Interviewer: What is the target, and where does the binder sit?

Designer: It is a Staphylococcus metalloregulator, possibly just one domain. A nanobody covers a site made of helices and adjoining loops. All structures and effects on binding here are computed predictions, not measurements.

Interviewer: The target sequence is: MLTEEKEDYLKAILTHDGDRSFVSNKTLSQYLNIKPPSVSEMVSRLEKSGYVTTKPYKGVQLSEQGLTYTLDIIKKAPITRIIFN

The starting nanobody is: QVQLVESGGGLVQAGGSLRLSCTASGRISDNYLMAWFRQAPGKEREFLATVSWNGDFTYYMDSVKGRFTISRDKGKNTVYLQMDSLKPEDTAVYYCTARDIFDGGGTYWGQGTQVTVSS

Backbone model:
């Protein structure tokens, strides 16, 4: 099971067409509000763990493992949250 | 807070079509995933399809792929499920959901709309 931070990266990649094309690190940096060196470091760790693939000057794409993992998060019935004032 | 109201359910013969609508009260941000689930009597809820509010992502379970189409209309604050080639096994209560992909605002469920497909 991945950390929440890693899962947020995978979800961001998926929702920016990252199951079918490459998502630039700039797009991830802007969307996640995380500085580029931190994005590059996390993308590298995700690639080493087999969740994404990278391509120079194109960015990052979900691997088969990464897509399966991320879709599983989305497919599960959401837990209802109680919001307190 | 987001409230979701489904409509468009009813009785239809096998092979027929229905279009479900889900209208949200309140603003839906681009970080939201909208989805449809269904639950037949005595069965667990089943995920069917999702669309991101930004429009860049859709996904369908194999059981409905090619027969059901999810879409959204930002101007009407509405998500649709177009259901074609309906089968008796599609009989269920259909639920719309809205979920922030970053777990910032929680998950909202509609009350459901009944779809009954007769043979």
């Amino acid at each position: 099971m991945l950390t929440e931070e890693k899962e947020d990266y995978l979800k961001a990649i998926l929702t920016h067409d990252g199951d079918r094309s490459f998502v630039s690190n700039k797009t991830l940096s802007q969307y996640l509000n995380i500085k580029p060196p931190s994005v590059s470091e996390m993308v590298s760790r995700l690639e080493k763990s087999g969740y994404v693939t990278t391509k120079p000057y194109k960015g990052v794409q979900l691997s088969e493992q990464g897509l399966t993992y991320t879709l599983d998060i989305i497919k599960k019935a959401p837990i209802t949250r109680i919001i307190f004032n | 807070q987001v409230q979701l109201v489904e409509s468009g359910g009813g009785l239809v013969q096998a092979g027929g079509s229905l279009r479900l609508s889900c209208t949200a009260s309140g603003r839906i941000s681009d970080n939201y995933l909208m989805a449809w689930f269904r639950q037949a009597p005595g069965k667990e809820r089943e995920f069917l399809a999702t669309v991101s509010w930004n429009g860049d992502f859709t996904y369908y379970m194999d059981s409905v792929k090619g027969r059901f189409t999810i879409s959204r209309d930002k101007g009407k604050n509405t998500v649709y499920l177009q259901m074609d080639s309906l089968k008796p096994e599609d009989t269920a209560v259909y639920y719309c959901t809205a979920r922030d992909i970053f777990d910032g605002g929680g998950t909202y469920w509609g009350q459901g709309t009944q779809v009954t497909v007769s043979s």

How does the comparison work?

Designer: Each candidate is built from the reference, the best design so far, and judged against it. Replacements are always in the binder, and numbering runs sequentially along each chain, without an antibody scheme.

Interviewer: Hypothetically, would Phe102Tyr + Gly105Glu + Thr107Met make binding worse or better?

Designer: Much worse, as predicted. In CDR3, Phe102 lies against the target's Asp8, Tyr31 and Leu32, Gly105 grazes its Ile83, and Thr107 meets its Pro78. The candidate has no reliable pose, so no single replacement can be blamed.

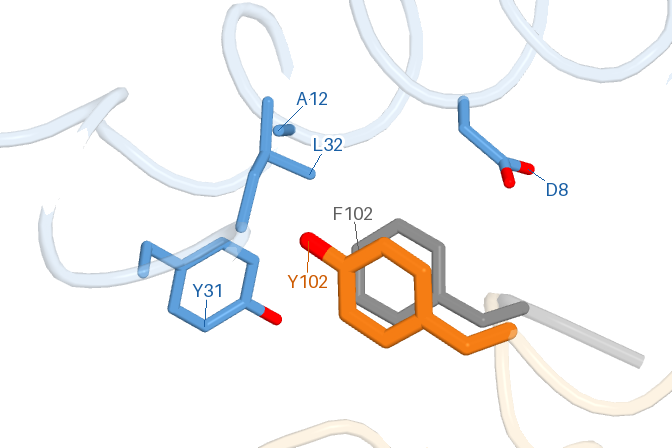
Phe102Tyr on the reference pose near target Asp8, Tyr31 and Leu32, with the old side chain gray, the new orange and target residues blue. The close-ups each come from a single predicted structure, whose polar contacts are dashed; the description keeps to bonds found in a majority of the models.

Interviewer: What verdict would you give Leu33Phe + Asn54Arg + Asp56Gly?

Designer: Favourable; predicted binding goes up. In CDR1, Phe33 adds target Leu14 to leucine's contact with Ile74. In CDR2, Arg54 trades a hydrogen bond to the target's Thr15 backbone for packing against Thr15 and His16 and a salt bridge to Asp17. Gly56 removes a negative charge near that aspartate. Each may help, and this becomes the reference.

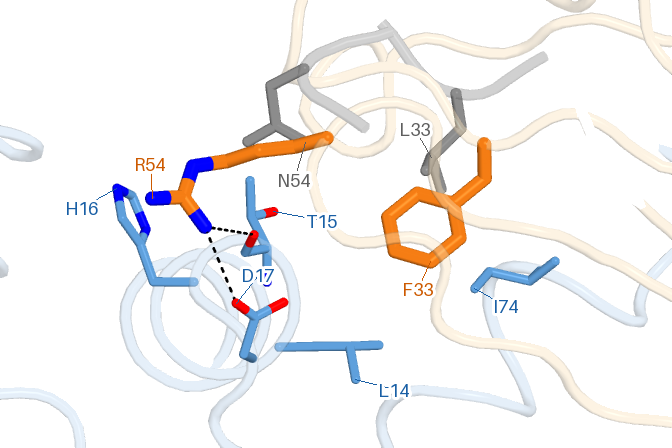
Leu33Phe and Asn54Arg with target Leu14, Thr15, His16, Asp17 and Ile74.

Interviewer: Would you expect Gly56Trp to loosen the hold?

Designer: No, the predicted hold is about unchanged. Glycine has no steady contact, while Trp56 makes backbone hydrogen bonds with target Asp17 and Arg20. Binder Met61 loses target Lys75, perhaps offsetting that. Gly56 stays.

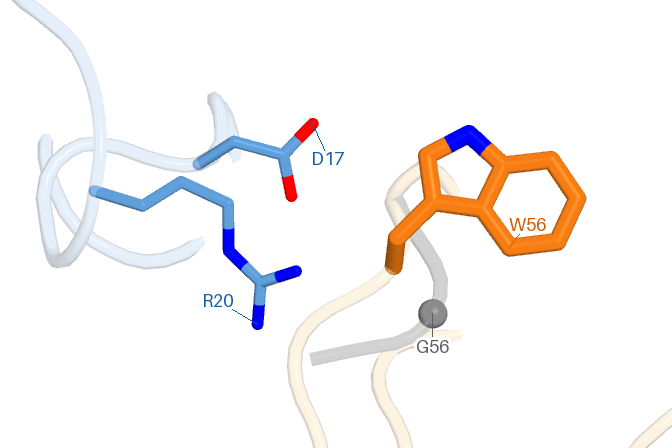
Gly56Trp with target Asp17 and Arg20.

Interviewer: Should Asn31Asp + Tyr59Phe + Ile101Leu be avoided?

Designer: No, it boosts predicted binding. Asp31 in CDR1 keeps the hydrogen bond to target Tyr31 and adds packing against Thr15. Phe59 in CDR2 gives up a hydrogen bond to target Lys75 but still rests on it and Leu71. Leu101 in CDR3 retains the contacts with target Lys11 and Ile74. The credit can't be divided, and all three carry forward.

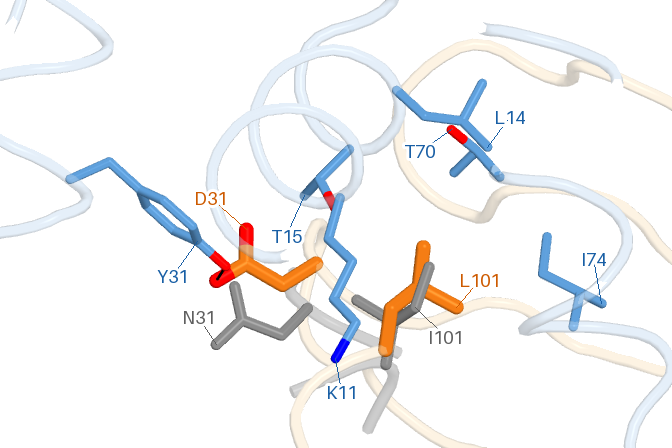
Ile101Leu and Asn31Asp with target Lys11, Thr15, Tyr31 and Ile74.

Interviewer: Quick sanity check on Asp31Leu: gain, loss, or wash?

Designer: A large predicted loss, with no dependable pose. Leucine is similar in size to aspartate, but its side chain cannot hydrogen-bond to target Tyr31. This position probably needs polarity.

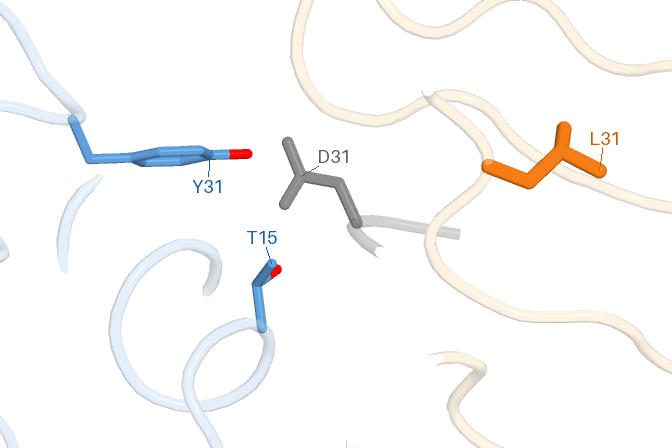
Asp31Leu on the reference pose beside target Thr15 and Tyr31.

Interviewer: Hypothetically, would Asp31Leu + Gly56Arg be worse or better?

Designer: Far worse in the prediction. Arg56 gains a salt bridge and backbone hydrogen bond with target Asp17, but the pose shifts. Leu31 only brushes target Tyr31, and binder Arg54 loses its bond to the target's Thr15 backbone. The new charge pair apparently cannot compensate.

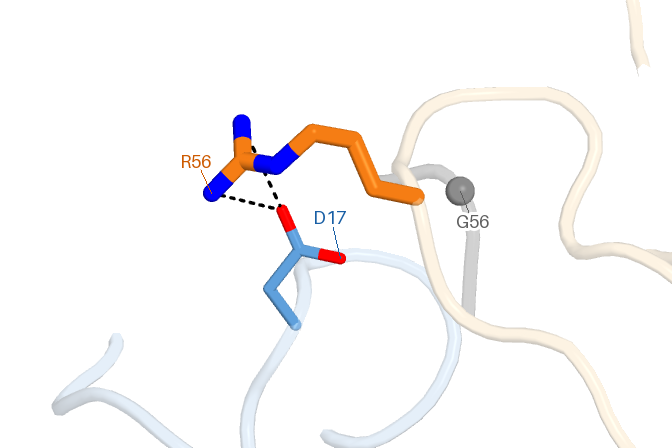
Gly56Arg near target Asp17, with the old binder laid onto the new pose.

Interviewer: Your verdict on Phe102Leu?

Designer: Favourable; predicted binding rises. Leucine keeps target Asp8, Lys11 and Tyr31 but lets go of Ala12 and Leu32, and binder Asp31 loses its hydrogen bond. Those contacts don't explain the gain, though a smaller, flexible side chain may fit more easily. Leu102 joins the reference.

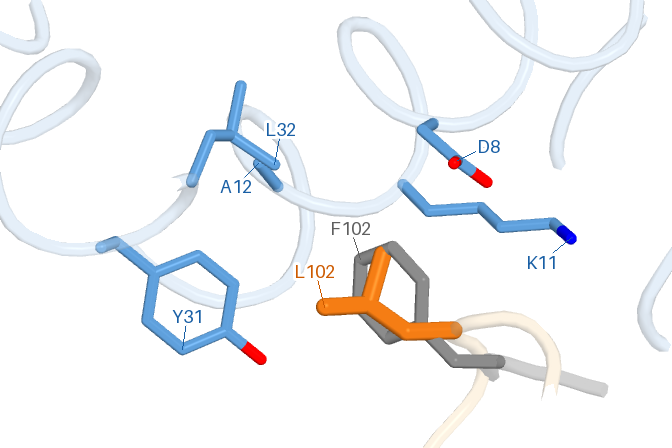
Phe102Leu with target Asp8, Lys11, Ala12, Tyr31 and Leu32.

Interviewer: Would you expect Phe33Ile + Phe59Leu + Leu101Lys to loosen the hold?

Designer: Yes, sharply, and no convincing pose is predicted. The candidate removes the rings covering target Leu14, Thr15, Ile74, Leu71 and Lys75, and puts a positive charge where Leu101 meets target Lys11. Lost packing or repulsion could be responsible.

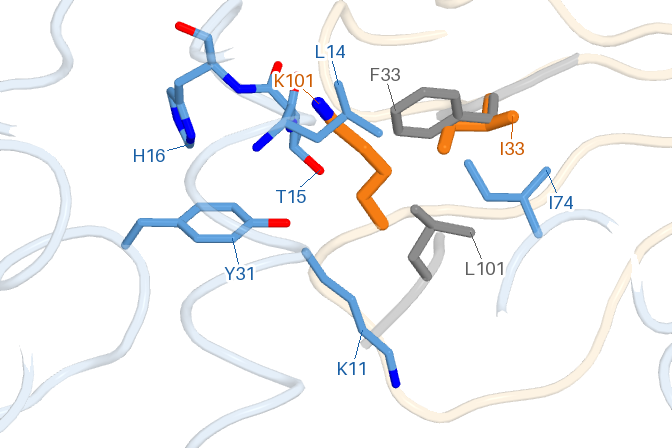
Leu101Lys and Phe33Ile on the reference pose near target Lys11, Leu14, Thr15 and Ile74.

Interviewer: Should Phe59Arg + Thr107Ser + Tyr108Glu be avoided?

Designer: Yes, predicted binding drops steeply and the pose becomes uncertain. Thr107 only skims the target and Tyr108 has no steady contact. I suspect Arg59, which puts a positive charge where a ring lies on target Leu71 and Lys75, but it isn't tested alone.

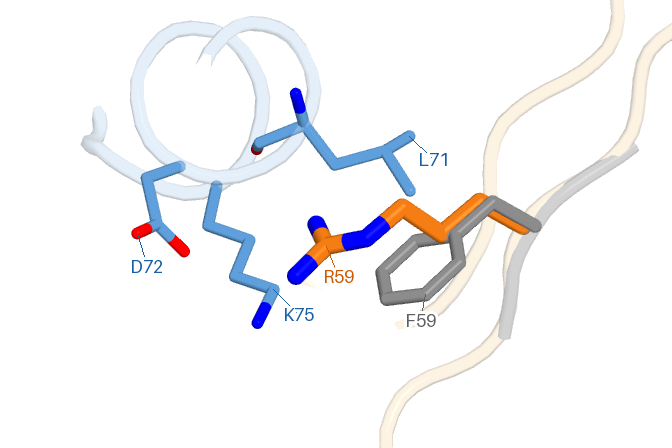
Phe59Arg on the reference pose near target Leu71, Asp72 and Lys75.

Interviewer: Gly55His + Phe57Val + Thr107Asp: gain, loss, or wash?

Designer: A heavy predicted loss, without a trustworthy pose. In CDR2, Gly55 makes a backbone hydrogen bond with target Arg20, and Phe57 spans target Leu14, Asp19, Leu67 and Leu71. Histidine may crowd the loop, valine may be too short, and Asp107 adds a charge at the edge. Their effects can't be separated.

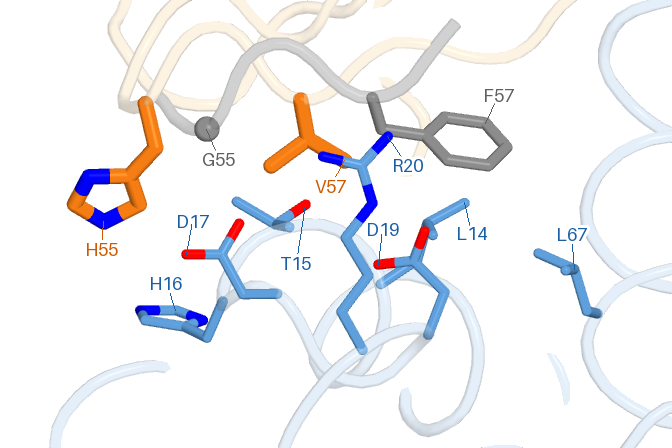
Phe57Val and Gly55His with target Leu14, Asp19, Arg20 and Leu67.

Interviewer: Would Phe57Pro hypothetically make binding worse or better?

Designer: Much worse, by prediction. Proline keeps only target Asp19, abandoning all three leucines, and neighbouring binder residues lose target His16, Arg20 and Lys75. Both the missing aromatic ring and a constrained backbone could contribute.

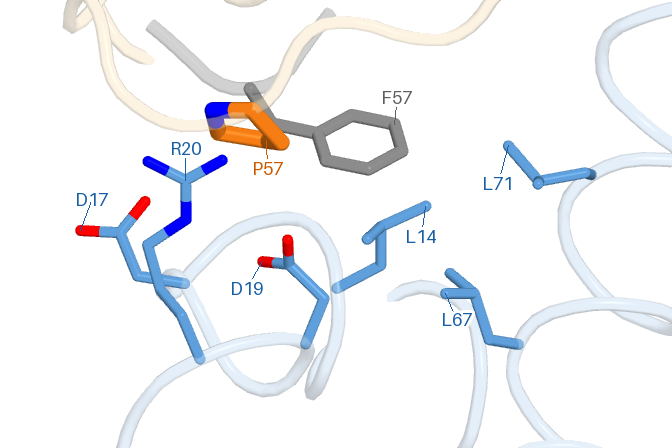
Phe57Pro with target Leu14, Asp19, Leu67 and Leu71.

Interviewer: What is your verdict on Asp31Asn + Arg54Thr?

Designer: Strongly unfavourable; predicted binding falls. Asn31 hydrogen-bonds to target Tyr31, though it loses Thr15. Thr54 makes no lasting contact, whereas arginine bonds to target His16 and the Thr15 backbone. That lost reach is the likelier cause.

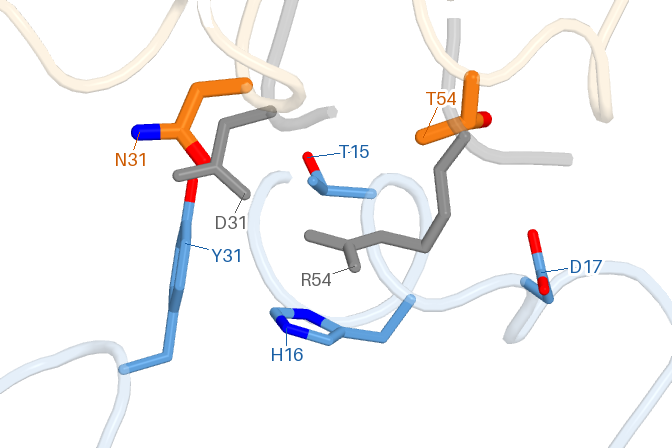
Asp31Asn and Arg54Thr with target Thr15, His16, Asp17 and Tyr31.

Interviewer: Would you expect Phe57Ile to loosen the hold?

Designer: Yes, the predicted hold loosens greatly. Isoleucine leaves the target's leucines for its polar Asp17, Asp19 and Arg20. Binder Phe59 picks up target Leu14 and Leu67 but releases Lys75. Hydrophobicity alone seems insufficient at 57; the ring's size and shape probably matter.

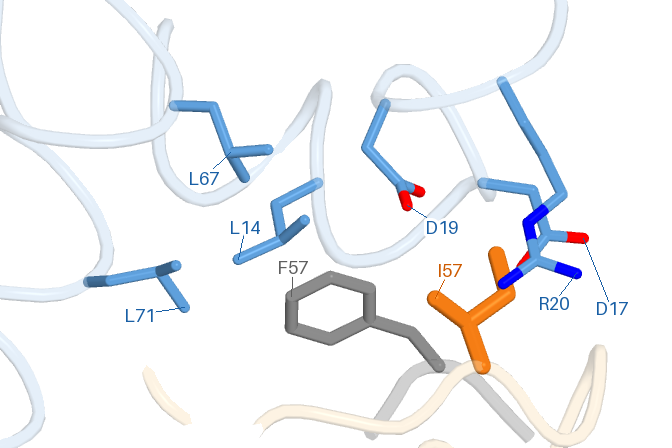
Phe57Ile with target Leu14, Asp17, Asp19, Arg20, Leu67 and Leu71.

Interviewer: Should Phe57Ile + Asp103Asn + Tyr108Ile be avoided?

Designer: Yes, predicted binding is far lower. Ile57 again settles on the polar loop, while CDR3 positions 103 and 108 have no steady contact before or after. They fail to rescue a replacement that is costly by itself.

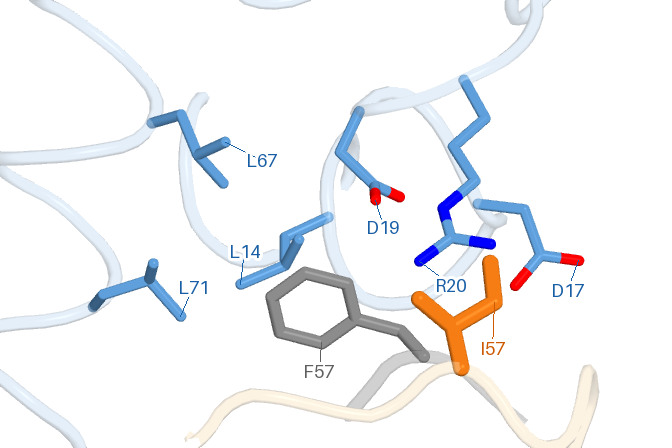
Phe57Ile in this candidate, with target Leu14, Asp17, Asp19, Arg20, Leu67 and Leu71.

Interviewer: Quick check on Thr107Ser: gain, loss, or wash?

Designer: A predicted wash. Threonine grazes target Pro78, Arg81 and Ile82, while serine rests on Pro78 and forms a backbone-to-backbone hydrogen bond with Ile79. Either small polar residue seems acceptable, and Thr107 stays.

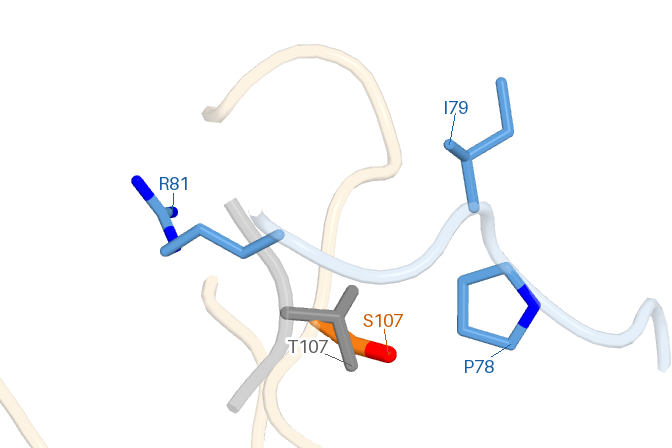
Thr107Ser with target Pro78, Ile79 and Arg81.

Interviewer: Hypothetically, would Asp100Ile + Gly104Pro be worse or better?

Designer: Better, in the prediction. Position 100 only brushes target Tyr31 either way, and 104 has no steady contact. Elsewhere, Asp31 regains its hydrogen bond to target Tyr31, Arg54 its salt bridge to Asp17, and Arg99 its bond to the Ile73 backbone, although some packing against Thr15 and His16 goes. The pair may act indirectly by shaping CDR3, and both enter the reference.

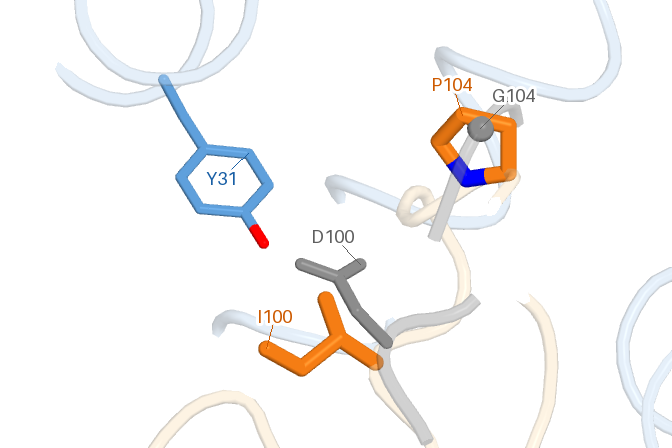
Asp100Ile and Gly104Pro with target Tyr31.

Interviewer: And your verdict on Asp31Met + Phe57Pro + Phe59Met?

Designer: Very unfavourable; predicted binding goes down and no credible pose emerges. It removes the hydrogen-bonding partner of target Tyr31 and both rings over the target's leucine patch. Phe57Pro is damaging alone, so this says little about either methionine.

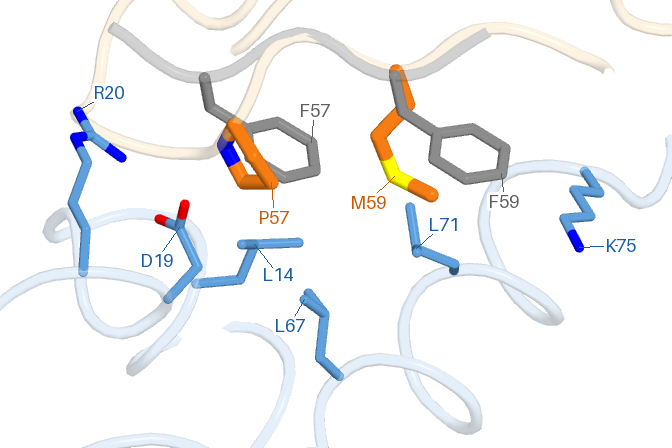
Phe57Pro and Phe59Met on the reference pose near target Leu14, Asp19, Leu67, Leu71 and Lys75.

Interviewer: Which design comes out best overall?

Designer: The one carrying Asn31Asp + Leu33Phe + Asn54Arg + Asp56Gly + Tyr59Phe + Asp100Ile + Ile101Leu + Phe102Leu + Gly104Pro. It is predicted to bind far better than the start, with a confidently modelled interface. Its sequence is: QVQLVESGGGLVQAGGSLRLSCTASGRISDDYFMAWFRQAPGKEREFLATVSWRGGFTFYMDSVKGRFTISRDKGKNTVYLQMDSLKPEDTAVYYCTARILLDPGGTYWGQGTQVTVSS

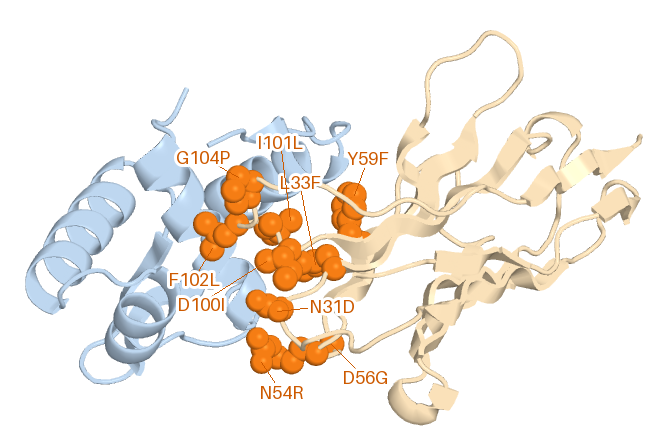
The final complex, with the target pale blue, the binder pale orange and side chains differing from the start as orange spheres.

Interviewer: So what does this target want from a binder?

Designer: The predictions favour aromatic rings over its hydrophobic patch, most clearly Phe57 on target Leu14, Leu67 and Leu71. Phe33 and Phe59 flank it, though their evidence comes from combined replacements. Leucines suit 101, against target Lys11 and Ile74, and 102, which in the final model reaches Asp8, Lys11, Ala12, Tyr31 and Leu32. Framework Phe47, Met61 and CDR2 Thr50 cover target Ile74 and Lys75.

Around that core, they favour a hydrogen-bonding residue at 31 for target Tyr31, a long, positive Arg54 for Thr15 and Asp17, and Arg99 for the Ile73 backbone. Positions 56 and 107 tolerate some change. The predictions argue against shrinking Phe57 or putting leucine at 31 and, less certainly, against shortening Arg54 or placing positive charges at 59 and 101, beside the target's lysines.